# Side chains at the interface of a nanobody and a DUF6922 protein

The target is a DUF6922 domain-containing protein from Bacteroidota.

Target sequence: MANELPPAVRAALWSLDTGRIDLDRHRQRIVTNILNLGTHEAVTWLFKTYPRERIAEVVAYPRPGEWDRRSLNFWALVFDVEPRMTSRF

Starting nanobody, numbered sequentially along the chain: QVQLQESGGGLVEAGGSLRLSCLGSGLIFRLVIMGWFRQAPGKEREFVASILVGDGITNYADSVKGRFTISRDNAKNTVYLQMSSLKPEDTAVYYCAGQGSRGLYVWGQGTQVTVSS

The predicted pose of the binder on its target:
């Protein structure tokens, strides 16, 4: 099916109902999961699907508890952003 | 297990060129991104360039665009940083690093680049 997500992407999005994925609405969760858990196929898809700035925005405003610390630090360096948690706690 | 080793650093005159190499060993293809970073004395480590392992999408810091090129040779398990039009402000220890899924990440030990005026 031409519109299905690649298997590697589906594997990174196990917590979402992949039958109704909205790339704009679910951007935060999609970017977070793929940068933390994705294989090179999923990461490649991510960079082909979203403009770089839209990916960097998620890294700059990470949701608490959703990120592996080392992944966040590495991608923050790559995008040259200082992450600011979206929750005060 | 993945290990990275940088080489190719040295002293070069301003305006000159230098090629850094990052030799990967172990399961280097488990990485999803590789990159070059640098740190000058007394400064924070900064991003220089990156390349995605999957299809080779590259990205560069503004300060090096047009002067530096990152590339990869899968047959040699090596990532390169070709530096040209070097400036004294490019003087730093250059680090190769990579990240994979589930917290896999690796840094090399660094190679010194010194650009004299």
């Amino acid at each position: 099916m031409a519109n299905e997500l690649p298997p590697a992407v589906r594997a990174a999005l196990w917590s979402l109902d992949t039958g109704r994925i909205d790339l704009d609405r679910h951007r935060q969760r999609i970017v977070t999961n793929i940068l933390n858990l994705g294989t090179h196929e999923a990461v490649t898809w991510l960079f082909k699907t979203y403009p770089r700035e839209r990916i960097a925005e998620v890294v700059a405003y990470p949701r608490p508890g959703e990120w592996d610390r080392r992944s966040l630090n590495f991608w923050a360096l790559v995008f040259d952003v200082e992450p600011r948690m979206t929750s005060r706690f | 297990q993945v290990q990275l080793q940088e080489s190719g650093g040295g002293l070069v005159e301003a305006g000159g060129s230098l090629r850094l190499s990052c030799l990967g060993s172990g399961l280097i293809f488990r990485l999803v991104i590789m990159g070059w970073f640098r740190q000058a004395p007394g400064k924070e480590r900064e991003f220089v360039a990156s390349i995605l392992v999957g299809d080779g999408i590259t990205n560069y810091a503004d300060s090096v665009k047009g002067r530096f090129t990152i590339s990869r040779d899968n047959a040699k398990n090596t990532v390169y940083l070709q530096m040209s039009s070097l400036k004294p402000e490019d003087t730093a220890v250059y680090y190769c690093a990579g990240q994979g899924s589930r917290g896999l990440y690796v840094w090399g030990q660094g190679t010194q680049v010194t650009v004299s005026s």

All structures and binding changes here are computed predictions, not measurements.

## Step 1

Q: What follows from changing I to Q at position 57, in the binder's CDR2?

A: Predicted affinity is much higher, and this variant becomes the incumbent, the design to beat. Both side chains only graze the target's F47, while binder F37 gains a contact with target V78. A polar amide may suit a largely exposed position, but the contacts do not explain so large a gain.

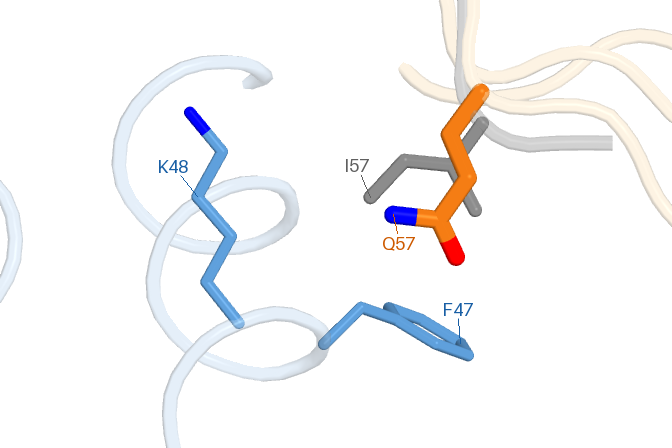
I to Q at position 57 near target F47 and K48, with the old side chain gray, the new one orange and target residues blue. Each close-up shows one of several predicted models, with close polar atoms joined by dashes; some don't hold up in repeat predictions, and the text doesn't count them.

## Step 2

Q: What about L to S at position 52 and N to D at 59, both in CDR2, with Y to S at 105 in CDR3?

A: The combination ranks lower and is dropped. D59 forms a salt bridge with target R52, and S105 hydrogen-bonds to the backbone of target R70. However, the serines give up the contacts of L52 with target F47 and of Y105 with target F74. Lost hydrophobic packing may outweigh the polar gains, though no substitution is isolated.

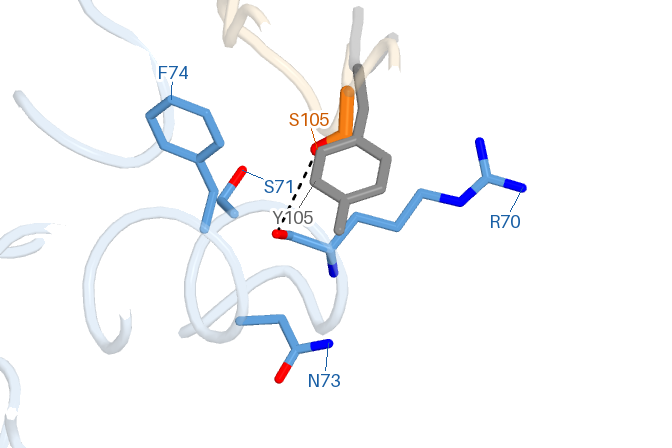
Y to S at position 105, with target R70, S71, N73 and F74.

## Step 3

Q: How does the binder respond to G to H at position 54, in CDR2?

A: This is predicted to weaken binding greatly, so the incumbent stays. Glycine only brushes target H40 and T44, whereas histidine rests against H40 and hydrogen-bonds to it. Elsewhere, binder I33 loses target V78 and binder Y105 loses target F74, suggesting that the added side chain disturbs the wider fit.

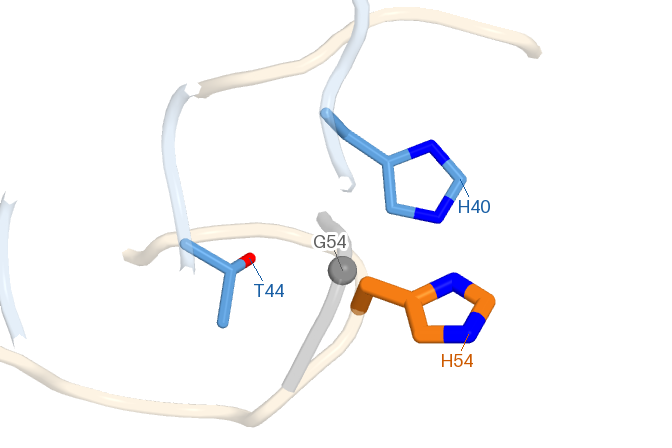
G to H at position 54, with target H40 and T44.

## Step 4

Q: Suppose we combine F to W at position 29 in CDR1 with G to T at 54 and D to S at 55 in CDR2?

A: The result is a far poorer predicted binder and is set aside. The backbone of W29 hydrogen-bonds to target H40, and T54 leans on that same histidine. S55 loses the aspartate's salt bridge to target K48 and most of its contact with target T44. Losing either the charge or the glycine could be responsible.

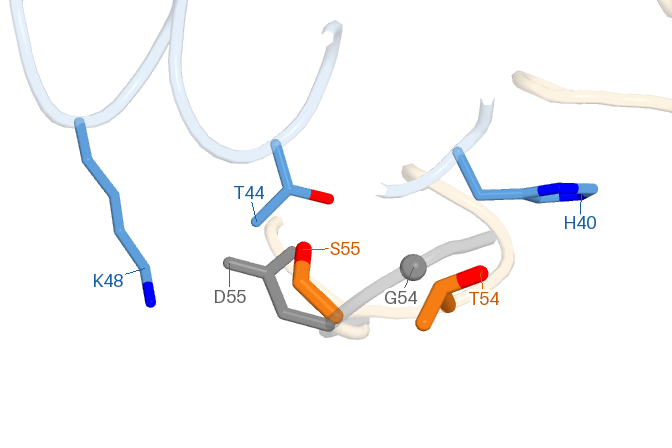
D to S at position 55 and G to T at 54, with target H40, T44 and K48.

## Step 5

Q: What does V to T at position 32, in CDR1, do?

A: Predicted affinity is essentially unchanged, and the incumbent remains. Threonine has nearly valine's shape and sits against the same target residues, T39, H40 and V43. This partly polar patch seems to accept a hydroxyl in place of a methyl.

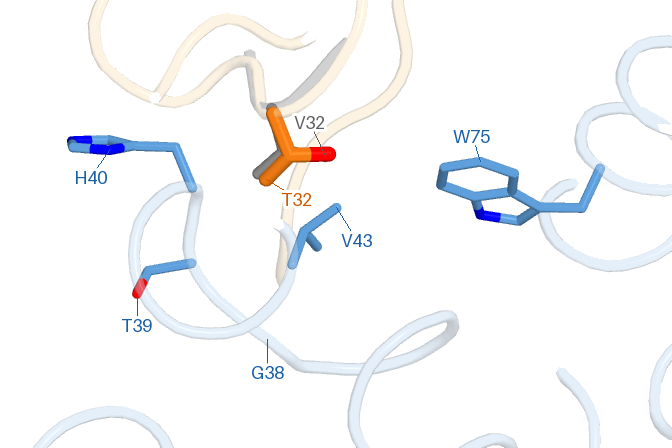
V to T at position 32, with target G38, T39, H40, V43 and W75.

## Step 6

Q: And V to T at position 32 together with Q to V at 99 and R to Y at 102, both in CDR3?

A: This ranks higher, and all three are carried forward. V99 trades glutamine's hydrogen bond to target S71 for nonpolar contact with target W75, while keeping F74. Where arginine hardly reached target N36, Y102 makes a backbone-to-backbone hydrogen bond with it and lies against target L37. T32 keeps valine's contacts and was neutral alone, so the gain probably comes from one or both CDR3 substitutions.

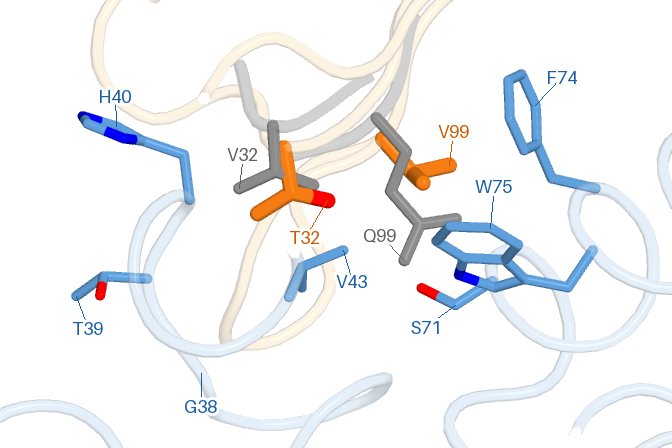
V to T at position 32 and Q to V at 99, with target G38, T39, H40, V43, S71, F74 and W75.

## Step 7

Q: What happens with Y to V at position 105, in CDR3?

A: The variant is a better predicted binder and takes over as incumbent. Tyrosine was touching target R70; valine touches both R70 and F74. Binder W107 also reaches target F74, although binder I33 and F47 lose some contacts. A compact hydrophobic side chain may let this end of the loop settle around the target's ring.

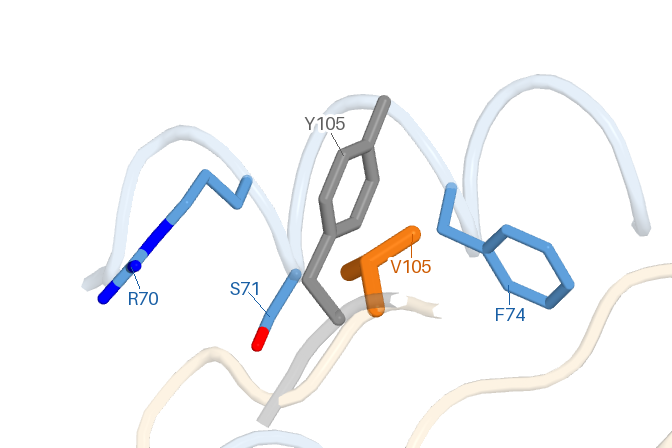
Y to V at position 105, with target R70, S71 and F74.

## Step 8

Q: How does G to M at position 98, in CDR3, fare?

A: Predicted affinity falls sharply, so glycine stays. It skims target F74, whereas methionine finds no stable partner on the target. Binder V99, S101 and W107 lose their contacts with target W75, L37 and F74 respectively. The side chain probably distorts the loop that positions them.

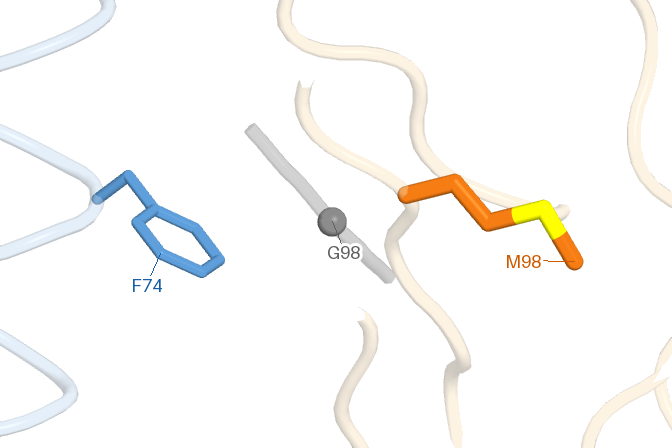
G to M at position 98, with target F74.

## Step 9

Q: What is the effect of L to I at position 52, in CDR2?

A: It ranks far lower and is not kept. Isoleucine retains leucine's contact with target F47 and adds target T44, so lost contacts do not explain the drop. Branching closer to the backbone may fit poorly here, even at the same size and similar hydrophobicity.

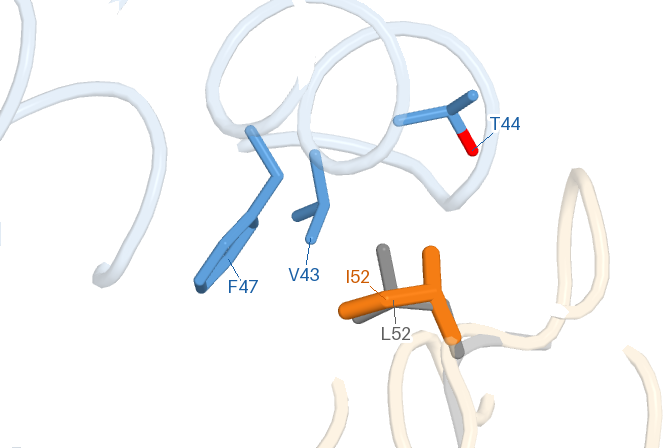
L to I at position 52, with target V43, T44 and F47.

## Step 10

Q: What comes of G to A at position 103, in CDR3?

A: The substitution is predicted to weaken binding, and the incumbent stands. Glycine's backbone hydrogen-bonds to target R70 and S71; alanine loses those bonds and touches target D68 instead. Binder V105 and W107 also lose target F74. One methyl seems enough to shift the loop.

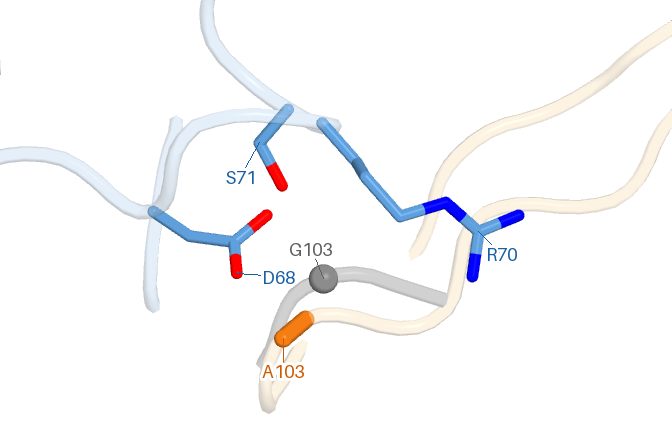
G to A at position 103, with target D68, R70 and S71.

## Step 11

Q: Now consider T to I at position 32, G to R at 54 and Y to R at 102, one in each CDR. What results?

A: Predicted affinity is much lower, and none is retained. I32 and R102 keep their predecessors' contacts. R54 presses against target H40, while binder V53 loses its contact there. Given step 3, replacing the glycine is a likely cause, but the three effects cannot be separated.

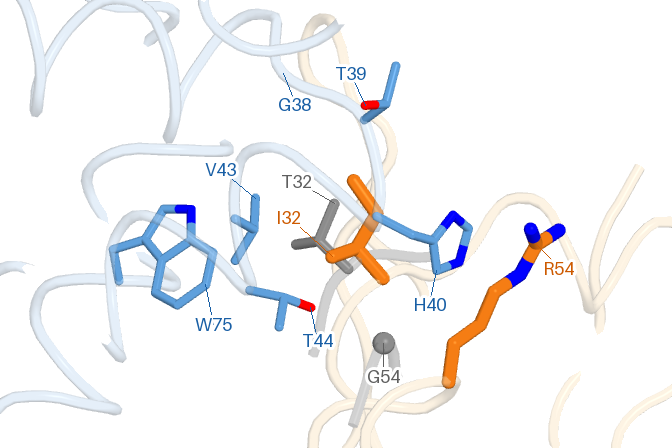
T to I at position 32 and G to R at 54, with target G38, T39, H40, V43, T44 and W75.

## Step 12

Q: Where does G to R at position 98, in CDR3, lead?

A: It ranks far below the incumbent and is discarded. Glycine lay just within reach of target F74, but the arginine variant cannot be placed reliably, so its contacts are unknown. Together with methionine's result, this suggests there is no room for a long side chain, charged or neutral.

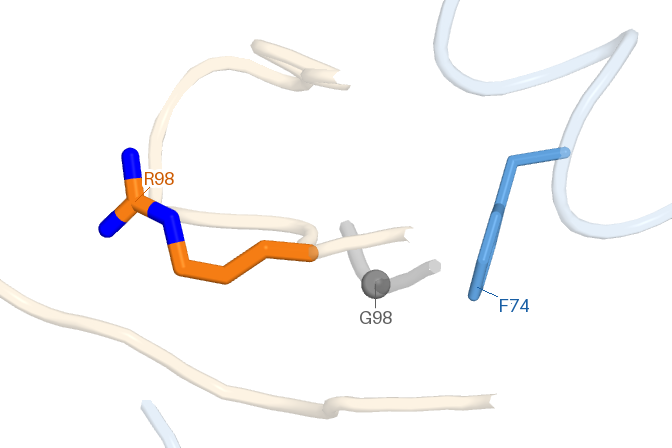
G to R at position 98, with target F74.

## Step 13

Q: How about I to F at position 33, in CDR1?

A: This is a poorer predicted binder, so isoleucine stays. Isoleucine touches target W75, and phenylalanine extends that to F74 and V78. Meanwhile, binder A97 loses target F74. The ring may crowd a hydrophobic patch that its neighbors already cover.

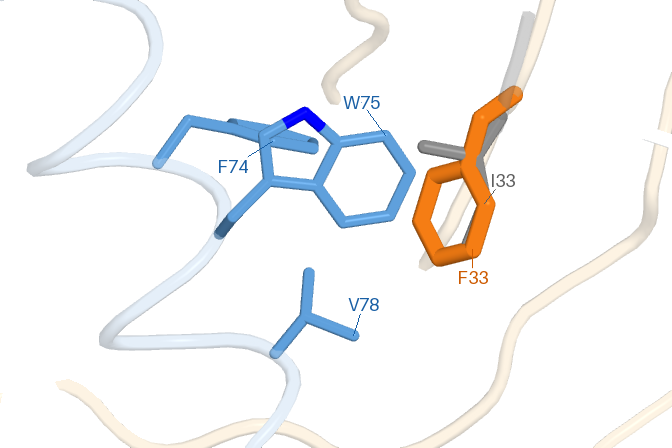
I to F at position 33, with target F74, W75 and V78.

## Step 14

Q: What if CDR3 takes A to V at position 97, G to I at 100 and G to M at 103?

A: The set is predicted to weaken binding severely and is rejected. In the incumbent, A97 meets target F74, G100 grazes target S71, and G103 bonds through its backbone to target R70 and S71. The variant has no trustworthy modelled position for comparison. Added bulk plausibly disrupts the loop, consistent with step 10, though no single substitution can be blamed.

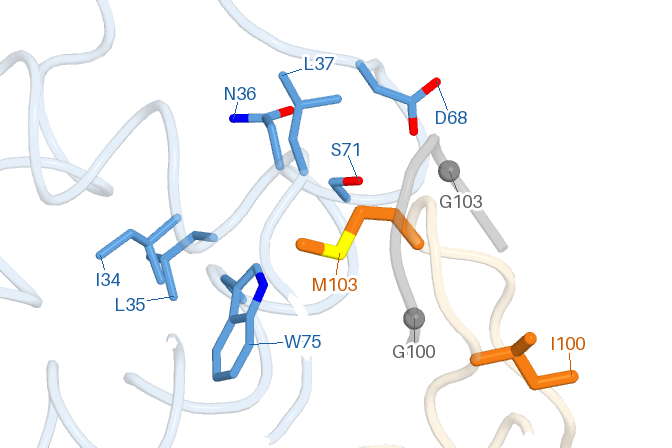
G to M at position 103 and G to I at 100, with target I34, L35, N36, L37, D68, S71 and W75.

## Step 15

Q: What does G to S at position 54, in CDR2, give?

A: Predicted affinity drops steeply, and the incumbent holds. Serine turns glycine's faint contact with target H40 into a firmer one, with no other contacts gained or lost. Every variant replacing G54 ranks far lower, whatever the side chain's size, which suggests that the loop needs glycine's backbone freedom or its close approach.

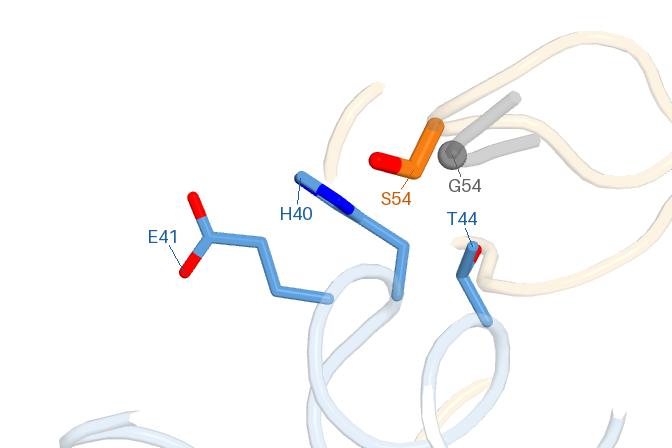
G to S at position 54, with target H40, E41 and T44.

## Step 16

Q: How does L to K at position 52, in CDR2, turn out?

A: It ranks much lower, so leucine remains. Leucine rests on target F47, while the lysine variant yields no dependable arrangement of the complex. A charge is probably unwelcome beside that ring, and the isoleucine result suggests that shape matters too.

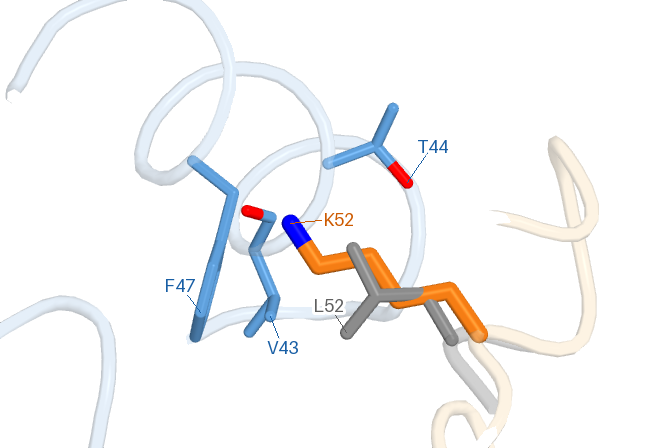
L to K at position 52, with the variant overlaid on the earlier design's pose, near target V43, T44 and F47.

## Step 17

Q: What changes with F to L at position 29, in CDR1?

A: The variant ranks about level with the incumbent and is not adopted. Leucine sits against target H40, which phenylalanine scarcely reached. The closer contact brings no clear predicted benefit, suggesting a peripheral position.

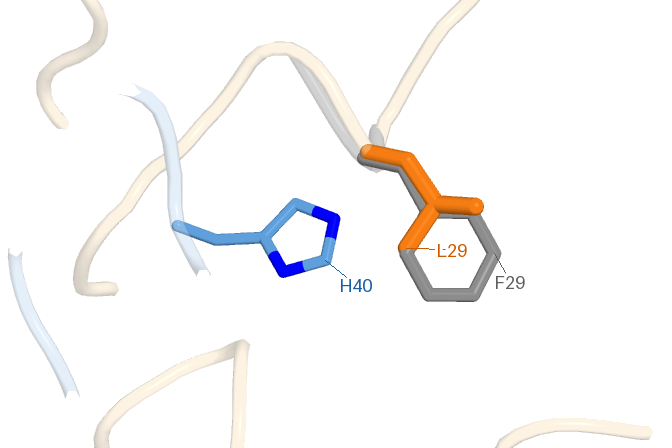
F to L at position 29, with target H40.

## What the target asks of a binder

The best design is the incumbent from step 7, carrying T32, Q57, V99, Y102 and V105. Its modelled interface is confident, and its predicted affinity is far higher than the starting nanobody's.

Final sequence: QVQLQESGGGLVEAGGSLRLSCLGSGLIFRLTIMGWFRQAPGKEREFVASILVGDGQTNYADSVKGRFTISRDNAKNTVYLQMSSLKPEDTAVYYCAGVGSYGLVVWGQGTQVTVSS

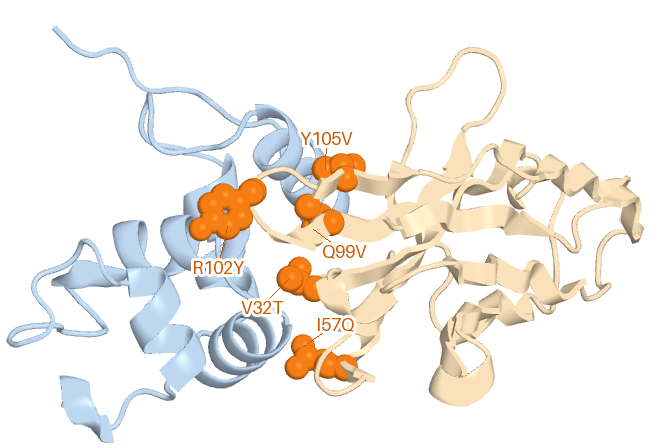
The final complex, with the target pale blue, the binder pale orange and side chains that differ from the start as orange spheres.

The predictions favor close hydrophobic coverage of target F74, W75, L77 and V78. The binder supplies it through compact I33, A97, V99 and V105 and the framework aromatics F37, F47 and W107. Binder S101 and Y102 cover target L37, while the backbones of Y102 and G103 hydrogen-bond to target N36 and to R70 and S71, respectively.

Along the target's H40 helix, the predictions favor valine or threonine at binder position 32, leucine at 52 against target F47, and glutamine over isoleucine at 57. Binder V53, D55 and N59 meet target H40, T44 and R52.

They disfavor replacing the binder's glycines at 54, 98 and 103, placing phenylalanine at 33, or changing the shape or charge at 52. Extra contacts and hydrogen bonds often accompany weaker predicted binding here, so each is best judged by what it does to the surrounding fit.